The target was an archaeal hydrogenase maturation protease, or possibly one domain of it. Its site was a mostly helical surface with an adjoining loop, where leucine side chains lay among polar and charged neighbours.

Target sequence: MNTLVLGIGSPIMTDDAIGLRTLEELEKMNLEGVTLQEACTSGLDLIEVMIGYDRVIIIDAIMNYGEKPGMVMVLDRDAFSNSVHGINAHEANIPSTIELGLKLAPDTFPKDIKFVAVEVNDVFTVNDKMTPEVEAALPEAVNTVLRLIKE

The starting design was a 70-residue minibinder that faced the site with its first and third helices: SRMSKSVRRIIKMVAPKVSGDPSLEEKLEEVEEILDRAEEDEDLSDEEEQEVIHEIIQRLIDILEELEQQ

Backbone model:
Amino acid sequence: MNTLVLGIGSPIMTDDAIGLRTLEELEKMNLEGVTLQEACTSGLDLIEVMIGYDRVIIIDAIMNYGEKPGMVMVLDRDAFSNSVHGINAHEANIPSTIELGLKLAPDTFPKDIKFVAVEVNDVFTVNDKMTPEVEAALPEAVNTVLRLIKE
Amino acid sequence: SRMSKSVRRIIKMVAPKVSGDPSLEEKLEEVEEILDRAEEDEDLSDEEEQEVIHEIIQRLIDILEELEQQ
């Protein structure tokens, strides 16, 4: 099974770093059968990157979805079928990108797509440090991805 | 730009599928025009770029849906 883990975000927009920070921790572990990749905020890059993998795990920040900042959630592709329940601004592009990928390359686009979503406080302030609640969530985000990889 | 390269690769994947259908070819050309205008505008904010990407994605989905109904 070929697994791709995508970290979404920006290192300089406070909690929007959580996906990238989670990837940094995973890179230290030498995981077999797993490709780790940062993705830009452009939704269209995801289609090319995802083609050819059996499974994709996307790590991203989410706002106003969970009960509190720092909450780590595993969401299936079907949970992102509308923007009211979608992940924040660049996550609103992710569901549409997945839909396009499935229509464009139905035989080679992954059908097993999961989101490790971390509820965040702030993705609007220029800051290379995450808020305390999201920083404290980092180990749980890492362990959640590791659990999904082993499934 | 990186966005521009990714969009053009996707357009190349769609182009063979619409070949021979002038209406769908025209719709794909409109997507290319949107991209060209966005590339020329050096003042686009991140939010404006995301809006352009969203519009391109929706237009491509519409093209592919129309193909499915044929």

All structures and outcomes here were computed, and none was measured in an experiment. Each step made one or more swaps in the incumbent, the best design up to that point.

Step 1, E65N, left the predicted chance of binding about the same. The binder's Glu65 had formed a salt bridge with target Lys103 while sitting near the like charge of target Glu99. Asparagine hydrogen-bonded to Lys103 instead, so the lost attraction and the relieved repulsion may have cancelled. The incumbent stayed.

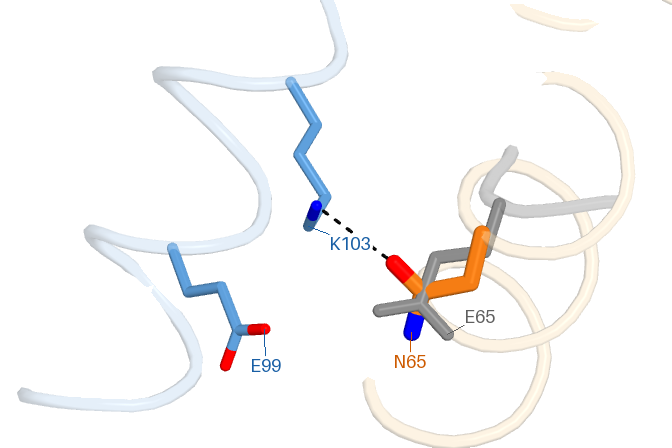
E65N beside target Glu99 and Lys103, with the old side chain gray, the new one orange and target residues blue. The close-ups each come from a single predicted structure, whose polar contacts are dashed; the discussion ignores those that don't recur across predictions.

In step 2, E68A was expected to make little difference. Alanine gave up the salt bridge from binder Glu68 to target Lys103 and found no lasting contact, suggesting that this bridge was dispensable. The swap was not kept.

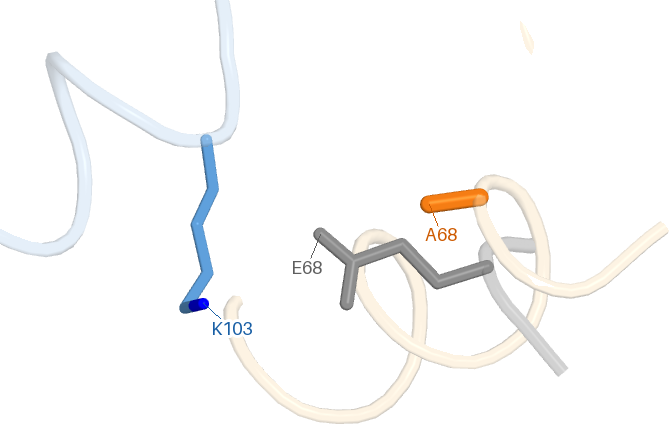
E68A near target Lys103.

Step 3, H54R, made the design more likely to bind, by the model. On the binder's third helix, His54 had grazed target Asn93 and Ser96, while arginine only brushed Asn93. These faint contacts did not explain the gain. Arg54 entered the incumbent.

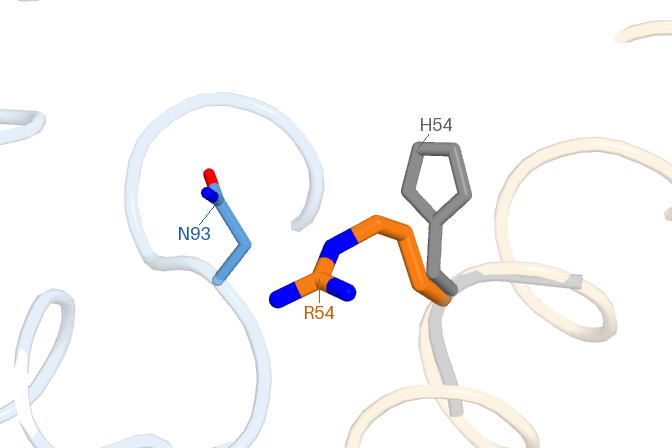
H54R near target Asn93, with the old binder overlaid on the new pose.

V14L+I57F, in step 4, was expected to hurt badly. Binder Val14 had only skimmed target Leu104, whereas binder Ile57 had nestled against target Leu44, Ser96 and Leu100. The variant could not be placed reliably and was dropped. A phenyl ring may have been too bulky there, though neither swap was tested alone.

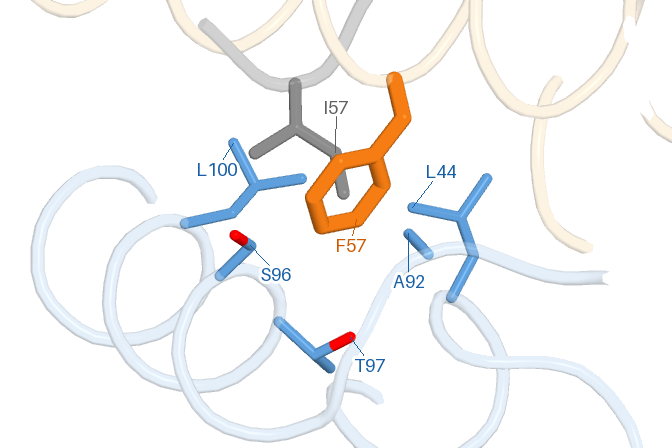
I57F among target Leu44, Ser96 and Leu100.

With Q50I+E65K in step 5, predicted binding became far less likely. Binder Gln50 had rested against target Ala89 and His90, and isoleucine retained only His90. Binder Lys65 still touched target Lys103, but like charges replaced the salt bridge. Binder Ile10, Ile57 and Leu60 also lost their respective contacts with target Leu44, Ser96 and Leu100. Either swap could have contributed, and both were discarded.

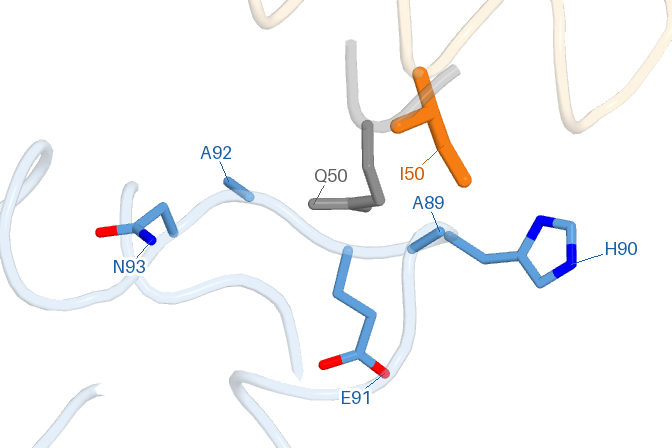
Q50I beside target Ala89, His90 and Asn93.

Step 6 tried I61F, which was expected to hurt. Binder Ile61 had lain against target Glu99, Leu100 and Lys103. Phenylalanine kept these and reached target Pro95, but the binder shifted. Its Arg54 gained a salt bridge with target Glu91, while its Ile57 and Leu60 left target Ser96 and Leu100, respectively. The larger ring apparently bought new contacts at the expense of the original fit, and Ile61 stayed.

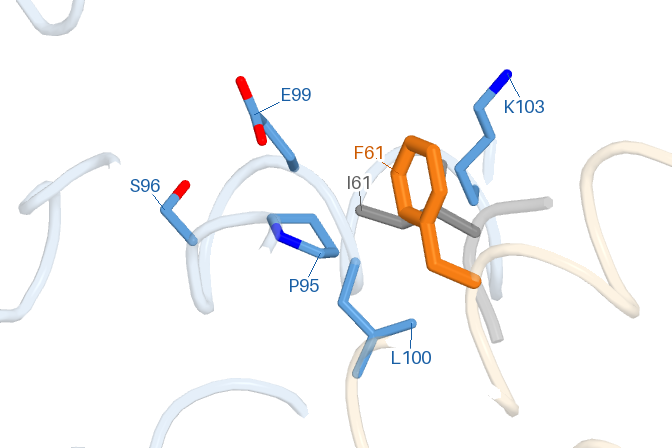
I61F with target Pro95, Glu99, Leu100 and Lys103.

By the model, step 7's M13Q+I57K was much less likely to bind. Binder Gln13 leaned on target Leu104 as methionine had. Binder Lys57 hydrogen-bonded to target Ser96 and the Asn93 backbone, but lost isoleucine's contact with target Leu100. Those bonds may not have repaid the cost of putting a charge in a partly hydrophobic spot, although M13Q could have shared the blame. Neither was kept.

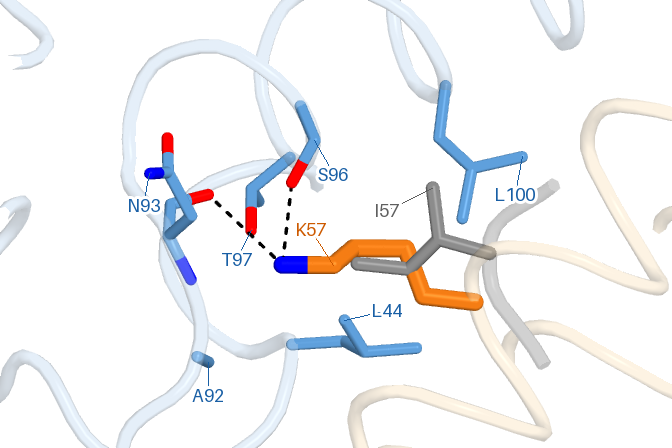
I57K among target Leu44, Asn93, Ser96 and Leu100.

Step 8, R54K+I61P, was expected to do serious harm. Binder Arg54 had lightly touched target Asn93, and binder Ile61 had covered target Glu99, Leu100 and Lys103; afterwards, no dependable pose emerged. Proline lacks the backbone hydrogen that a helix needs, so disruption of the third helix was a plausible but unisolated cause. The incumbent stood.

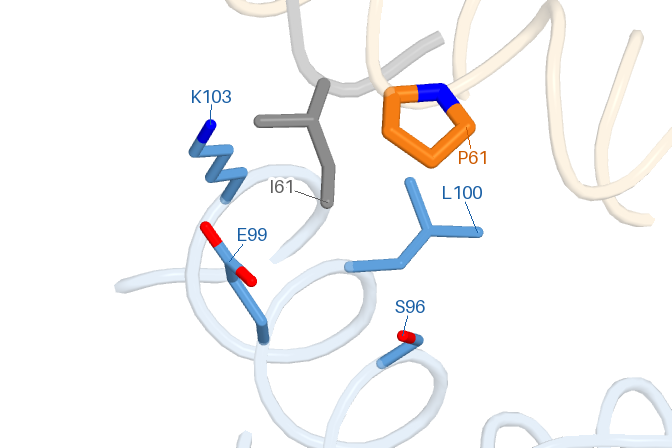
I61P facing target Glu99, Leu100 and Lys103.

In step 9, D46E+E65D was expected to help. Binder Asp46 had no stable partner, and the longer glutamate just reached target Ala89. Binder Asp65 preserved the salt bridge to target Lys103 without crowding target Glu99, and binder Ile57 gained contact with target Asn93. The shorter acid may have kept the attraction while easing repulsion, but the credit could not be divided. Both swaps joined the incumbent.

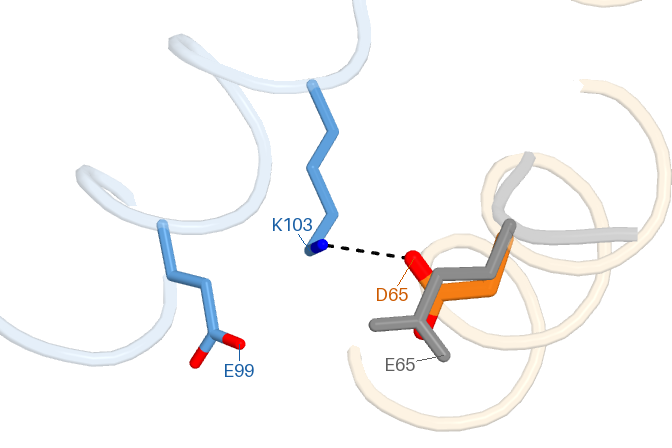
E65D beside target Glu99 and Lys103.

D65K, in step 10, made binding far less likely in the model. Binder Lys65 traded aspartate's salt bridge with target Lys103 for one with target Glu99, and binder Glu68 paired with Lys103. Despite these bridges, Lys65 still lay against Lys103, suggesting that a positive charge was poorly suited there. Asp65 was retained.

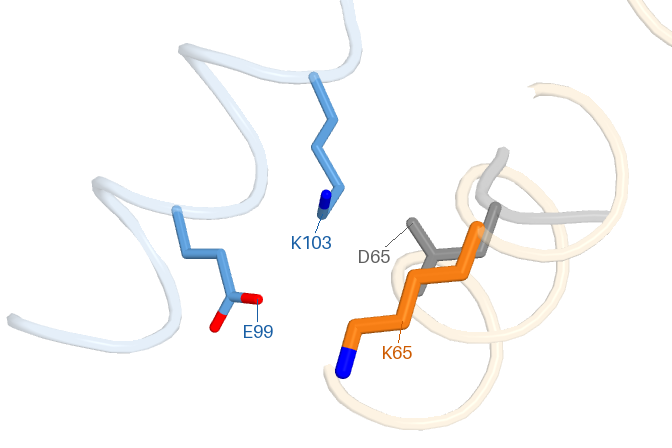
D65K with target Glu99 and Lys103.

Step 11, I57V, was expected to hurt. Binder Ile57 had spanned target Leu44, Asn93, Ser96 and Leu100, whereas valine, one carbon smaller, reached only Leu44. Binder Gln50 also lost its hydrogen bond to Asn93, and binder Leu60 came away from Leu100. Valine seemed too short to fill the space, and isoleucine stayed.

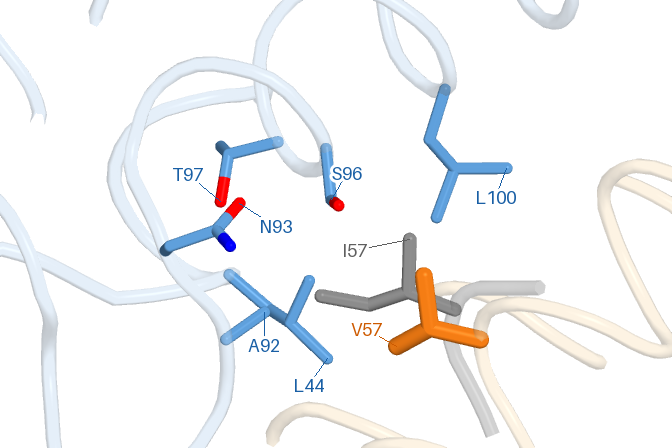
I57V among target Leu44, Asn93, Ser96 and Leu100.

Step 12 combined R2N+L64D and sharply lowered the modelled likelihood of binding. Binder Arg2 had hydrogen-bonded to target Thr41, and binder Leu64 had pressed against target Lys103 and Leu104. The variant had no trustworthy placement and was set aside. Aspartate probably made a poor substitute for leucine's nonpolar surface, though losing Arg2 may also have mattered.

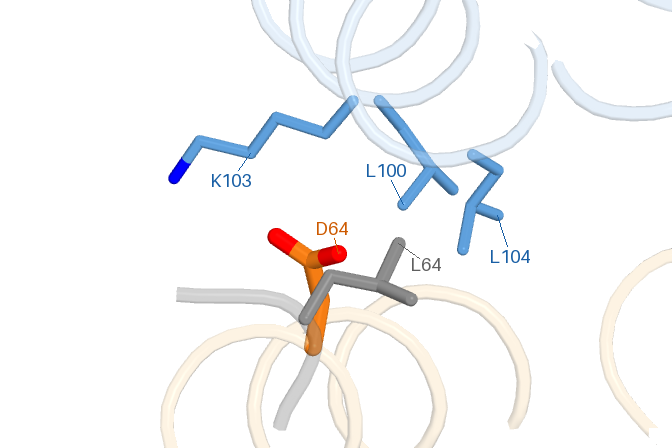
L64D near target Leu100, Lys103 and Leu104.

Q50L+I57H, in step 13, was expected to hurt greatly. Binder Gln50 had touched target Ala92 and hydrogen-bonded to target Asn93, while binder Ile57 had reached from target Leu44 to Leu100. The model settled on no convincing complex. Leucine's side chain cannot form hydrogen bonds, and histidine is flatter and more polar than isoleucine, so either could have spoiled the fit. Neither went forward.

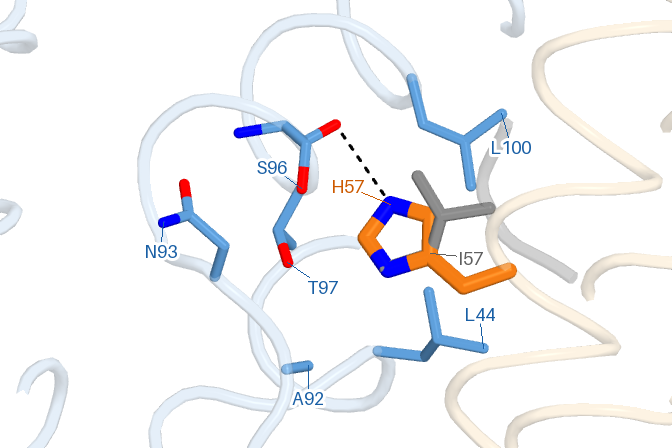
I57H with target Leu44, Asn93, Ser96 and Leu100.

After R2V in step 14, the design was less likely to bind, by the model. In the binder's opening loop, Arg2 had offered a hydrogen bond to target Thr41, while valine merely grazed target Asp45. A short nonpolar side chain probably had little to offer this polar edge. The incumbent kept Arg2.

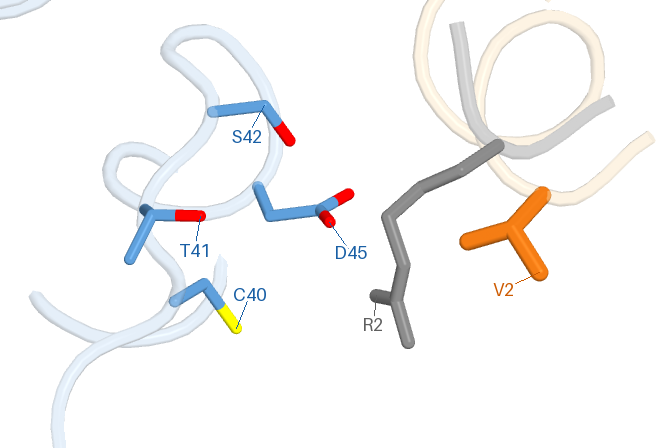
R2V near target Thr41, Ser42 and Asp45.

Step 15, K5P+V7T, was expected to help greatly. Neither lysine nor proline at binder position 5 held a steady contact, and binder Thr7 sat against target Leu44 as valine had. The gains appeared next door: binder Ser4 hydrogen-bonded to target Asp45, and binder Ser6 to the backbone of Leu44 and Asp45, although binder Ile57 lost touch with target Asn93. Proline is often comfortable at the start of a helix and may have steadied these serines, but its effect was not separated from threonine's. Both swaps were adopted.

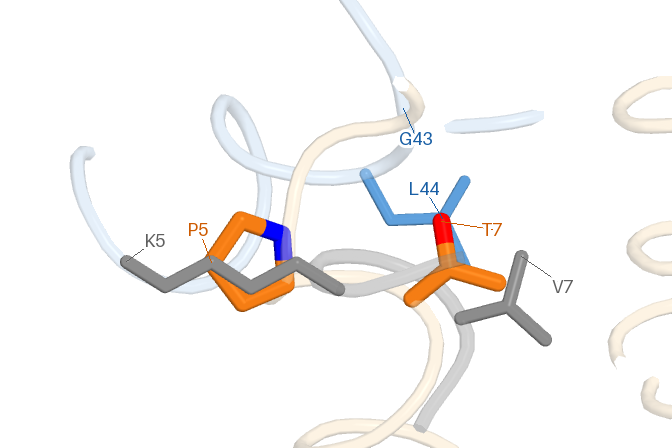
K5P+V7T near target Gly43 and Leu44.

In step 16, I53T was expected neither to help nor to hurt. Binder Thr53 met target Gly43 just as isoleucine had, suggesting some tolerance for a smaller, polar residue. Elsewhere, gains and losses seemed to balance: for example, binder Lys17 hydrogen-bonded to the backbone of target Leu104, while binder Thr7 left target Leu44. The incumbent was unchanged.

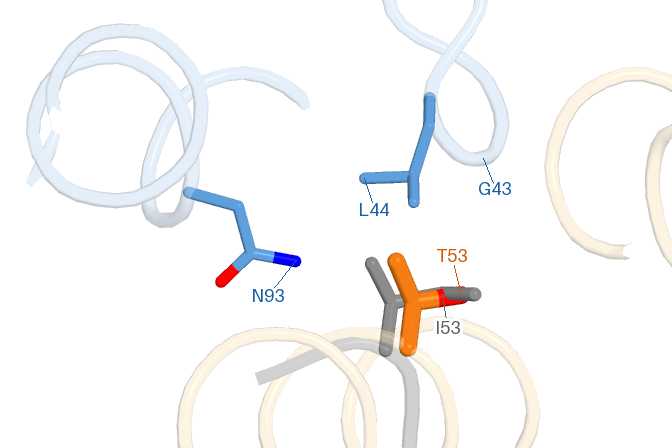
I53T beside target Gly43, Leu44 and Asn93.

The best design overall came from step 15 and carried K5P+V7T+D46E+H54R+E65D. By the model, it was far more likely to bind than the start, and its interface was confidently predicted.

Final sequence: SRMSPSTRRIIKMVAPKVSGDPSLEEKLEEVEEILDRAEEDEDLSEEEEQEVIREIIQRLIDILDELEQQ

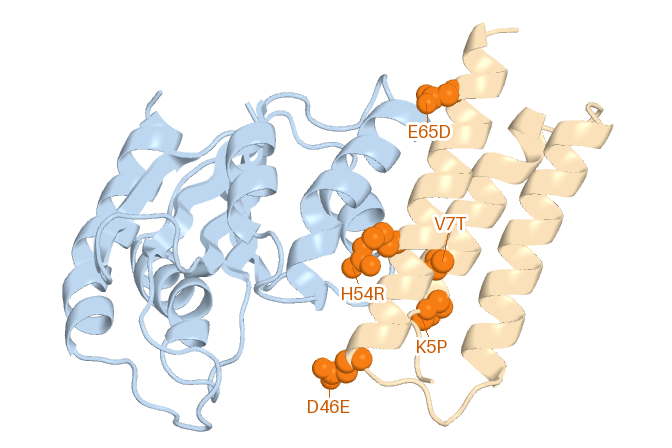
The whole final complex, with the target pale blue, the binder pale orange and side chains that differ from the start as orange spheres.

The predictions favored a hydrophobic centre, with binder Ile10, Met13, Ile57, Leu60, Ile61 and Leu64 covering target Leu44, Leu100 and Leu104. Isoleucine was preferred to valine at binder position 57 and to phenylalanine at 61. Around this centre, the favored design placed polar partners: binder Ser4 and Ser6 at target Asp45, binder Arg9 at target Glu48, and binder Gln50 and Arg54 at target Asn93. On the binder, the predictions also favored Pro5 together with Thr7, arginine over valine at position 2, and Glu46 together with a short acid at 65 facing target Lys103. Binder positions 53 and 68 tolerated the smaller residues tried. The model disfavored lysine at binder position 65 and, on the weaker evidence of paired swaps, aromatic or positively charged residues at 57, proline at 61 and aspartate at 64.